Reshaping an antibody against a YdcH family protein

The target was a YdcH family protein from an Alphaproteobacteria bacterium, possibly one domain of it: MADTELKSSQNSRLQALRNRHTDLSNQIEEAHRSPSTTDFFLRQLKKQKLIVKEEIHRIRESGTATA

The starting binder was an antibody Fv, with each chain numbered sequentially: VH: QVQLQESGPGLVKPSETLSLTCTVSGGSVTRRFYGWGWIRQPPGKGLEWIGSISYSGITLYNPSLKSRVTISVDTSKNQFSLKMNSMTAADTAVYYCARSFTFVLRSYGEAVFLMIDYWGQGTLVTVSS VL: QSALTQPPSVSGAPGQRVAISCTGSSANIGAGTTVHWYQQLPRTAPKLLIYGEKSRASGVPDRFSGSQSGTSASLVITGLQPEDEADYFCQSIEFLLNRWVFGTGTKVTVL

This is the structural model for those sequences.
């Protein structure tokens, strides 16, 4: 009961993070093709994408260690 | 070179609505990857974020102010605006408009407002009877 | 509502080093979101000083440097000059909520 609710909550969080990662990847591609994009802005998008990737890994590593 | 200029009344009576406008020059309010924000600073105190609006029209507000704040864009005048209802003496501050790097997350209809690269010069708003 | 905590004031003599701390939480700096710094000279608007942890904005001298680690960030001014007397604010975002979080501000006094 509590384990099932926790697992469902983590799955929803993982899916939200995966969607955010995909959105960031698309934003980076679009920004890369835009003549108005600065190097600074592109680096900020890439940093945000890395943060999301590391959070996904952290949740997966935590779940794997407990399972 | 983008420039931002706040305009609006310097004096507002208690319980009335503050209406401020920020005129943008040297760039467009609809330019992709930019957002537009309002920040205030009570005299002698720190900075408080009020809210922001993205190039796509997505808004995000400070939760403590959300119930009385509206931010909007007028693309024909290249301006964005702040309305804040139910003003009190605690709302006396210098109000700044600002531009930030911004991107939109389509999957959840969200925007992320990053660092501020341009600030307006600020306008003092005093709430007094 | 969370703010990033900064000391209210720091001081130093010309030529000396001062450091300004910016303490957050696991929801912002500790999640890896980058810290930006703004300088507010007396009676002026803030301006961007340091962005993305350690990058200097255009025209900012290299005596200004930033870093972050864990849940905290730091702005260091070396070779302190009279014109560095100002208020300094850090800023980051809450990771998943995307809310801006400003620091409480630090007044730097040059003695």

The site was mostly helical, running from about Ala16 to Glu55 of the target and mixing greasy side chains with charged and polar ones. All structures and outcomes here were computed, and none was measured. Each step mutated the parent, meaning the best design so far.

The first step put glycine in place of heavy-chain Phe33 and leucine in place of light-chain Phe95, and the binder was predicted to bind less tightly. Phe33 had rested against the target's Glu30, Ala31 and Phe41, and Phe95 against its Leu17, Ile51, Val52 and Glu55. The variant could not be placed confidently. Both mutations removed aromatic surface, so either could have been responsible, and neither was kept.

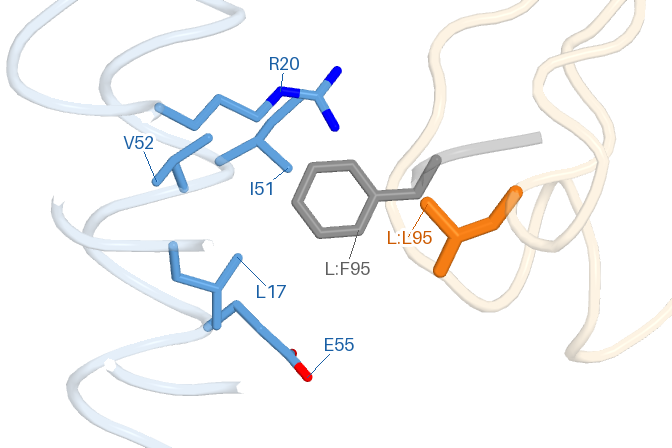
Leucine in place of light-chain Phe95, overlaid on the parent's pose near target Leu17, Ile51, Val52 and Glu55, with the old side chain gray, the new one orange and target residues blue. Each close-up shows one of several predicted models, with close polar atoms joined by dashes; the text goes by what most predictions agree on, which may be fewer bonds.

With lysine in place of heavy-chain Leu105, the variant was a weaker predicted binder, and the parent stayed. This leucine, in the third heavy-chain loop (CDR-H3), had packed against the target's Arg20, Asp23 and Leu24. With lysine, no reliable binding geometry emerged. Despite the charged neighbors, the spot probably called for nonpolar packing, and Arg20 may have repelled a positive charge.

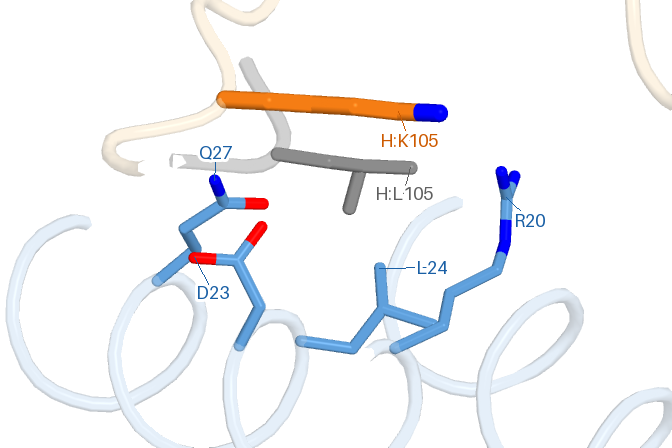
Lysine in place of heavy-chain Leu105, with target Arg20, Asp23, Leu24 and Gln27.

Arginine in place of heavy-chain Ser107, together with isoleucine in place of light-chain Tyr51, meant a predicted loss for complex formation. The serine had hydrogen-bonded to the target's Asp23 through both backbone and side chain, while the framework tyrosine lay against target Phe40. Arginine may have been too long for so close a fit, but the variant's placement was uncertain and the effects could not be separated. Both were dropped.

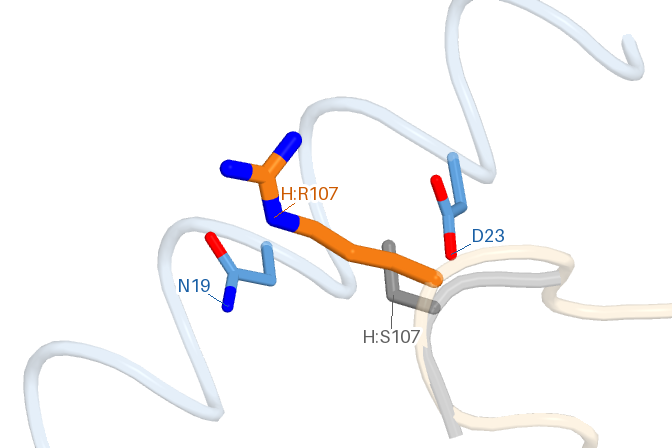
Arginine in place of heavy-chain Ser107, with target Asn19 and Asp23.

With proline in place of heavy-chain Arg106, the binder was expected to bind more tightly, and it became the parent. The arginine had only brushed the target's Asp23 and Glu30, whereas proline packed against Asp23. Heavy-chain Leu114 also gained contact with target Phe41, and light-chain Leu96 with target Leu17. Proline restricts the backbone, so it may have held CDR-H3 in a suitable shape.

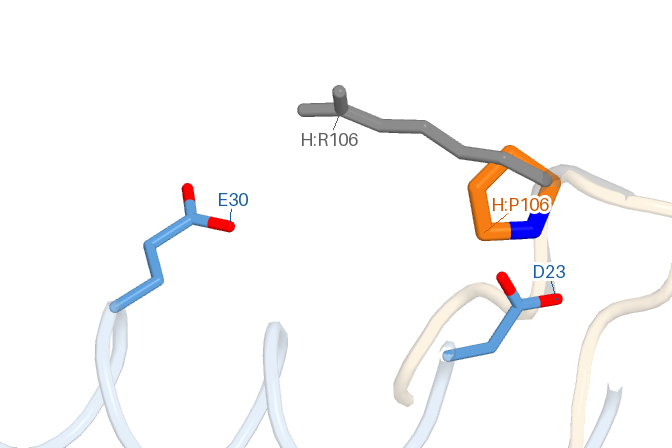
Proline in place of heavy-chain Arg106, with target Asp23 and Glu30.

The variant with isoleucine in place of heavy-chain Val104 was modelled as a roughly equivalent binder and was not kept. In this parent, valine only grazed the target's Gln27. Isoleucine restored a backbone hydrogen bond to it that the starting design had made, and light-chain Phe95 regained target Leu17, but these added up to no clear advantage.

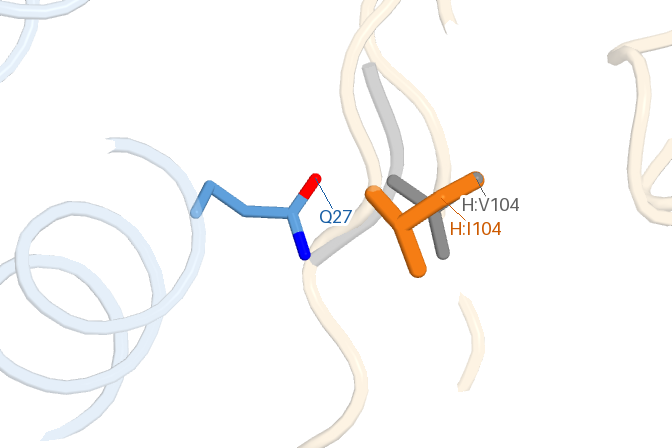
Isoleucine in place of heavy-chain Val104, with target Gln27.

Next, isoleucine in place of heavy-chain Val104 was paired with serine in place of light-chain Thr34, for a predicted gain. Both were carried forward. Isoleucine again made the backbone bond to target Gln27. Threonine had hydrogen-bonded to the target's Gln44 and packed against Lys47, while the smaller serine hydrogen-bonded to both. Since isoleucine alone had been neutral, the benefit probably came from serine or from the combination.

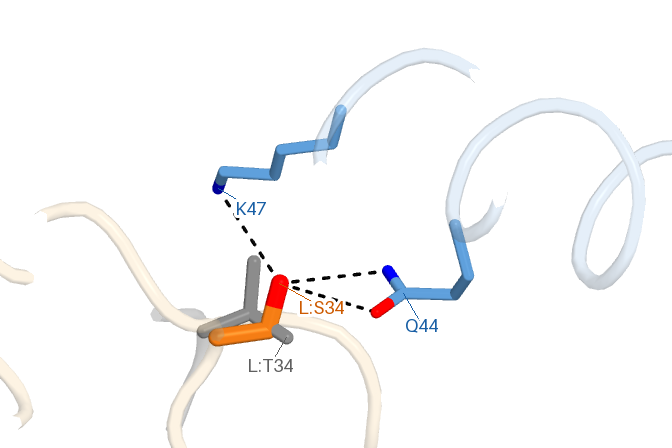
Serine in place of light-chain Thr34, with target Gln44 and Lys47.

With asparagine in place of heavy-chain Arg32, the binder was predicted to bind about as tightly as the parent, which stayed. Arginine had formed a salt bridge with the target's Glu30, which the shorter, neutral asparagine hardly reached. The bridge seemed dispensable, as can happen when water competes for both charges.

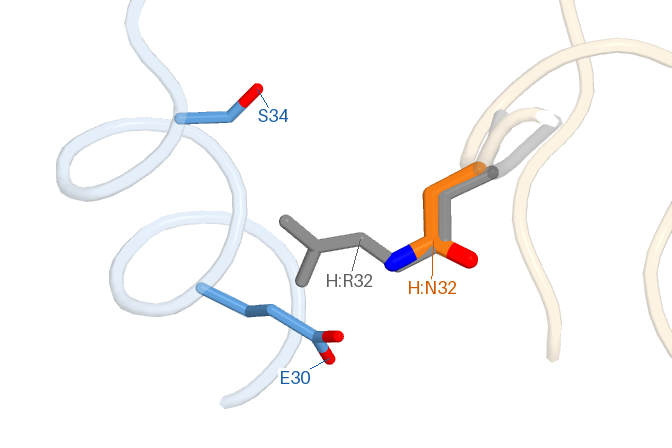
Asparagine in place of heavy-chain Arg32, with target Glu30 and Ser34.

A variant with serine in place of heavy-chain Tyr55 and leucine in place of heavy-chain Ile104 was a far weaker predicted binder and was discarded. Both original residues sat by the target's Gln27, the tyrosine touching it lightly and the isoleucine bonding through its backbone. The model found no convincing arrangement for the variant. Losing the ring, or the branching near the backbone that valine and isoleucine share, may have unsettled the loops.

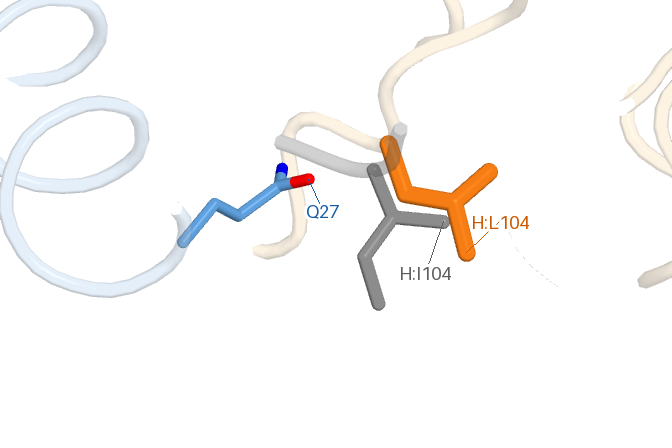
Leucine in place of heavy-chain Ile104, with target Gln27.

Tyrosine in place of light-chain Leu96 made little predicted difference and was not retained. Leucine had packed against the target's Leu17 and Arg20. Tyrosine kept Leu17 but exchanged Arg20 for packing and a hydrogen bond with Glu55. Meanwhile heavy-chain Leu105 lost target Leu24 and heavy-chain Leu114 lost target Gln44, so gains and losses may have cancelled.

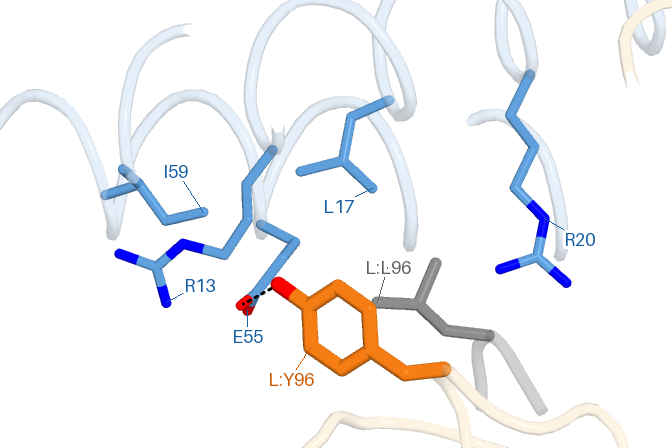
Tyrosine in place of light-chain Leu96, with target Arg13, Leu17, Arg20, Glu55 and Ile59.

With arginine in place of heavy-chain Leu105 and tryptophan in place of light-chain Gly52, the binder was expected to bind much less tightly. It had no trustworthy placement and was dropped. As with lysine earlier, a positive charge replaced the leucine's packing on target Arg20, Asp23 and Leu24. The glycine had just skimmed the target's Phe40 and Gln44, where tryptophan may have lacked room. Either or both could have contributed.

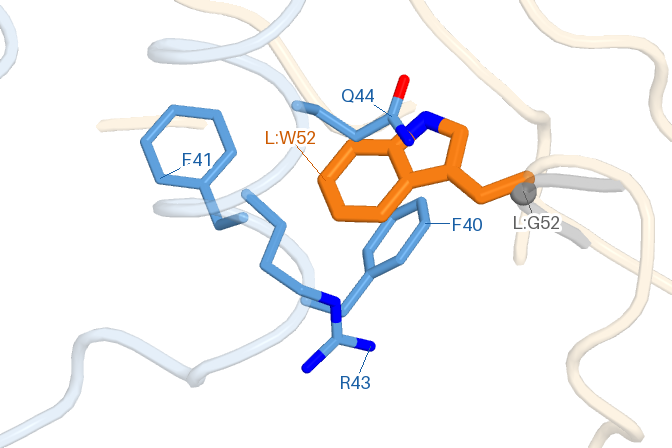
Tryptophan in place of light-chain Gly52, overlaid on the parent's pose near target Phe40, Phe41, Arg43 and Gln44.

The variant with leucine in place of heavy-chain Arg32 and glycine in place of light-chain Tyr51 was a stronger predicted binder and became the parent. Leucine replaced the salt bridge to target Glu30 with packing. Glycine gave up most of the tyrosine's contact with target Phe40, but light-chain Ser55 now packed there, perhaps because space had opened. Heavy-chain Leu114 lost target Gln44. Neither mutation was tested alone, so the credit belonged to the pair.

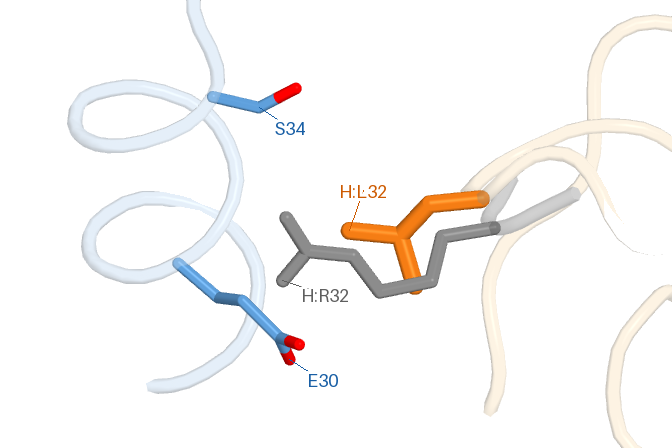
Leucine in place of heavy-chain Arg32, with target Glu30 and Ser34.

Valine in place of light-chain Thr33 had no clear consequence for predicted binding, and the parent stood. The two side chains are similar in size, and each made only glancing contact with the target's Gln48 and Ile51.

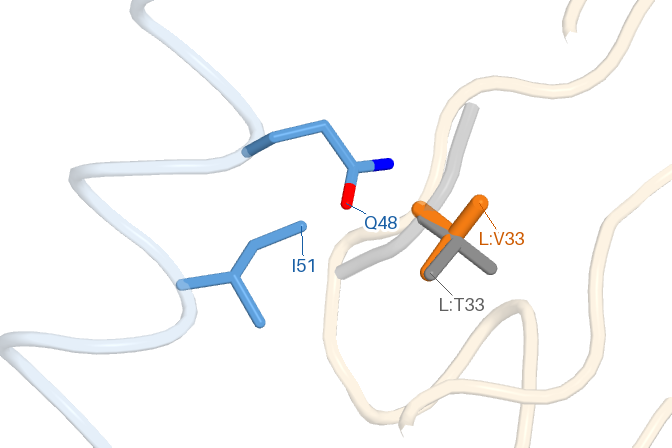
Valine in place of light-chain Thr33, with target Gln48 and Ile51.

With glutamine in place of light-chain Thr33, the binder was predicted to bind more tightly, and the mutation was kept. Glutamine hydrogen-bonded to the target's Gln48 and packed against Ile51, although light-chain Ser34 lost its bond to target Gln44. Extra reach and a polar tip probably supplied what threonine and valine could not.

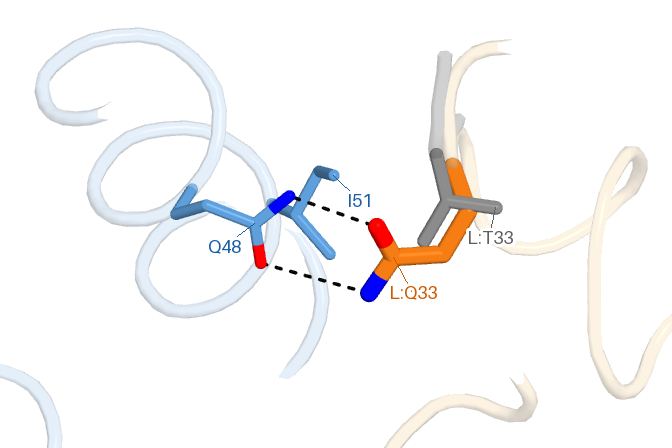
Glutamine in place of light-chain Thr33, with target Gln48 and Ile51.

The variant with asparagine in place of heavy-chain Phe33 and glycine in place of heavy-chain Tyr108 was modelled as a weaker binder and set aside. Asparagine kept the target's Phe41 but lost Glu30 and Ala31. Glycine lost the tyrosine's packing on target Ala16 and Asn19 and its hydrogen bond to Asn19. Heavy-chain Tyr55, Phe103 and Ile104 also lost their contacts with target Gln27, and new packing by heavy-chain Leu105 and Leu114 apparently did not compensate.

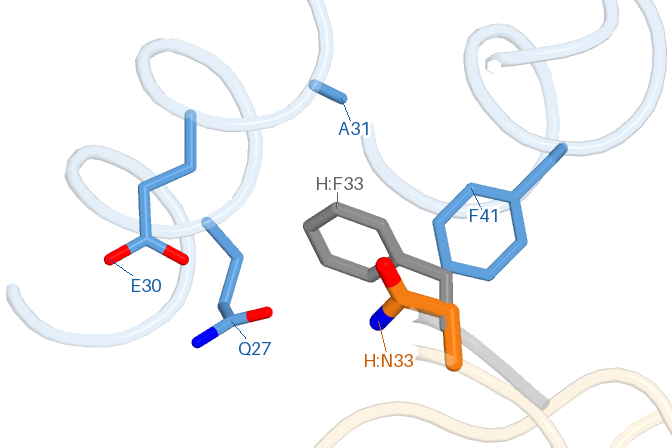
Asparagine in place of heavy-chain Phe33, with target Gln27, Glu30, Ala31 and Phe41.

Methionine in place of heavy-chain Phe33, with tryptophan in place of heavy-chain Tyr108, brought a large predicted loss, and neither was kept. Methionine preserved the phenylalanine's packing partners, while tryptophan held the target's Ala16 but lost Asn19. Despite some new light-chain contacts, the hydrogen bonds from heavy-chain Tyr55 and Ile104 to target Gln27 vanished again. Bulk alone seemed insufficient, though the damage could not be assigned to one mutation.

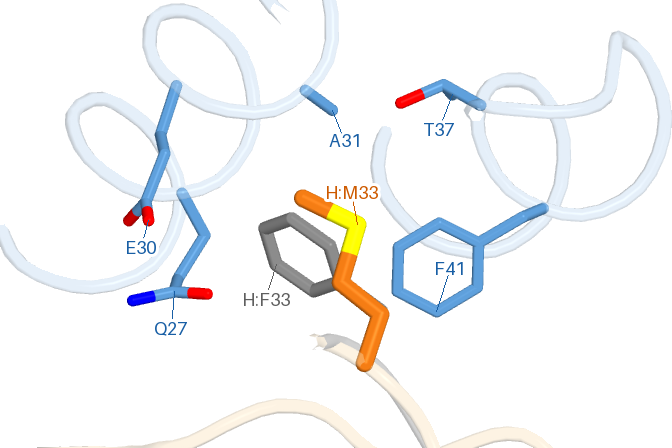
Methionine in place of heavy-chain Phe33, with target Gln27, Glu30, Ala31, Thr37 and Phe41.

With histidine in place of heavy-chain Phe101, the binder was expected to bind about as tightly as the parent, which remained. The smaller, more polar ring kept the target's Phe41 but lost Phe40, and heavy-chain Met115 lost target Gln44. A flat ring against Phe41 may have been enough here.

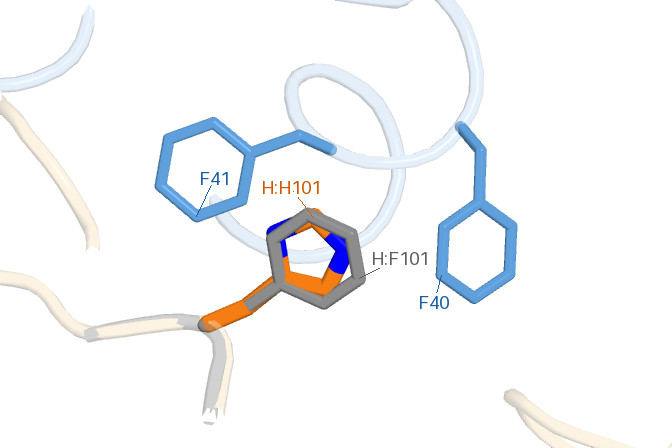
Histidine in place of heavy-chain Phe101, with target Phe40 and Phe41.

The variant with valine in place of heavy-chain Leu114 was a much weaker predicted binder and was discarded. Leucine had lightly touched the target's Phe41, Gln44 and Gln48, and valine grazed only Gln44. Heavy-chain Met115 lost target Gln44, but that had been tolerated in the previous step. The contacts did not explain so large a drop, though leucine may have braced CDR-H3.

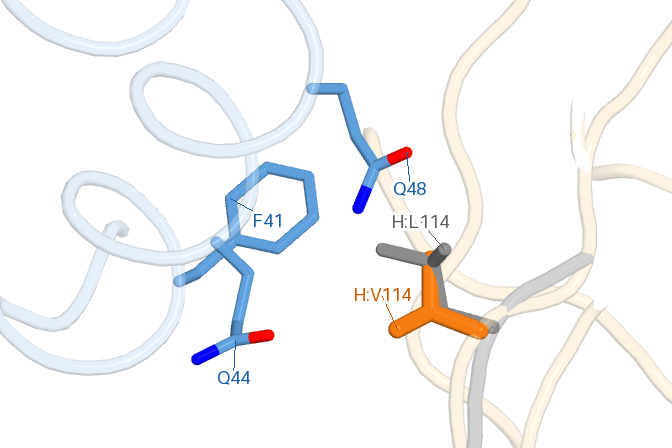
Valine in place of heavy-chain Leu114, with target Phe41, Gln44 and Gln48.

Tyrosine in place of heavy-chain Val112 gave a predicted loss and was not carried forward. Both residues hardly met the target's Arg20, but contacts shifted elsewhere. Although some were gained, heavy-chain Phe103 lost target Gln27, heavy-chain Met115 lost target Gln44, and light-chain Phe95 lost target Ile51. The larger ring may have nudged the loop out of position.

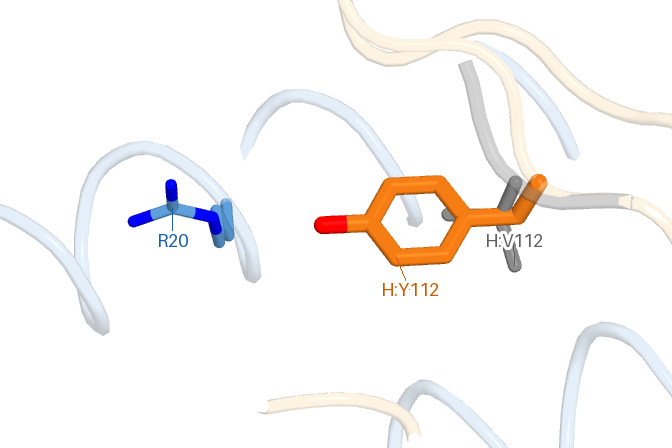
Tyrosine in place of heavy-chain Val112, with target Arg20.

The best design overall was the parent established by light-chain Gln33. It carried heavy-chain Leu32, Ile104 and Pro106 and light-chain Gln33, Ser34 and Gly51. It had a confidently modelled interface and was predicted to bind far better than the start.

Its sequence was: VH: QVQLQESGPGLVKPSETLSLTCTVSGGSVTRLFYGWGWIRQPPGKGLEWIGSISYSGITLYNPSLKSRVTISVDTSKNQFSLKMNSMTAADTAVYYCARSFTFILPSYGEAVFLMIDYWGQGTLVTVSS VL: QSALTQPPSVSGAPGQRVAISCTGSSANIGAGQSVHWYQQLPRTAPKLLIGGEKSRASGVPDRFSGSQSGTSASLVITGLQPEDEADYFCQSIEFLLNRWVFGTGTKVTVL

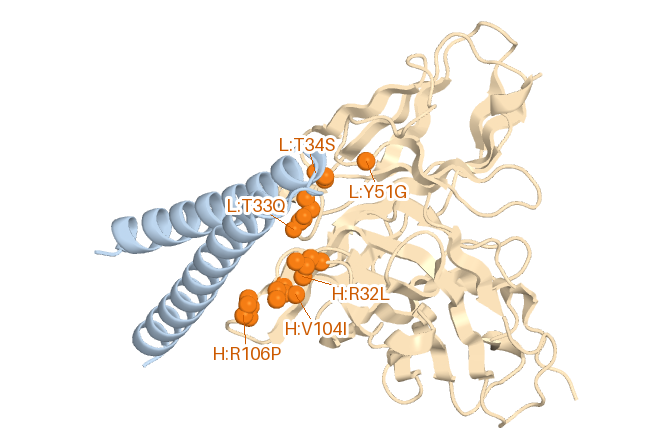
The final complex, with the target pale blue, the binder pale orange and side chains that differ from the start as orange spheres.

The predictions favored a binder with CDR-H3 fitted closely against the target's helices. In the heavy chain, Phe103 covered target Leu24, Gln27, Leu45 and Gln48, though it was never varied. Position 105 favored nonpolar leucine and 106 favored proline. Ser107 and Tyr108 supplied hydrogen bonds to target Asp23 and Asn19, while Tyr55 and the backbone of Ile104 held target Gln27. Heavy-chain Phe33, Phe101 and Met115 covered the patch around target Phe40 and Phe41, with histidine tolerated at 101 and no charge needed at 32.

In the light chain, the predictions favored a long polar side chain at 33 to reach target Gln48 and Ile51, and, in combination with other mutations, small residues at 34 and 51. Phe95 covered the greasy patch of target Leu17, Ile51 and Val52, while Leu96 and Asn98 met target Arg20.

The clearest things to avoid were a positive charge at heavy-chain 105, valine at heavy-chain 114 and a bulky ring at heavy-chain 112. Evidence from paired mutations also argued for leaving heavy-chain Phe33, Tyr55, Ser107 and Tyr108 and light-chain Gly52 and Phe95 in place, and for preserving the hydrogen bonds to target Gln27.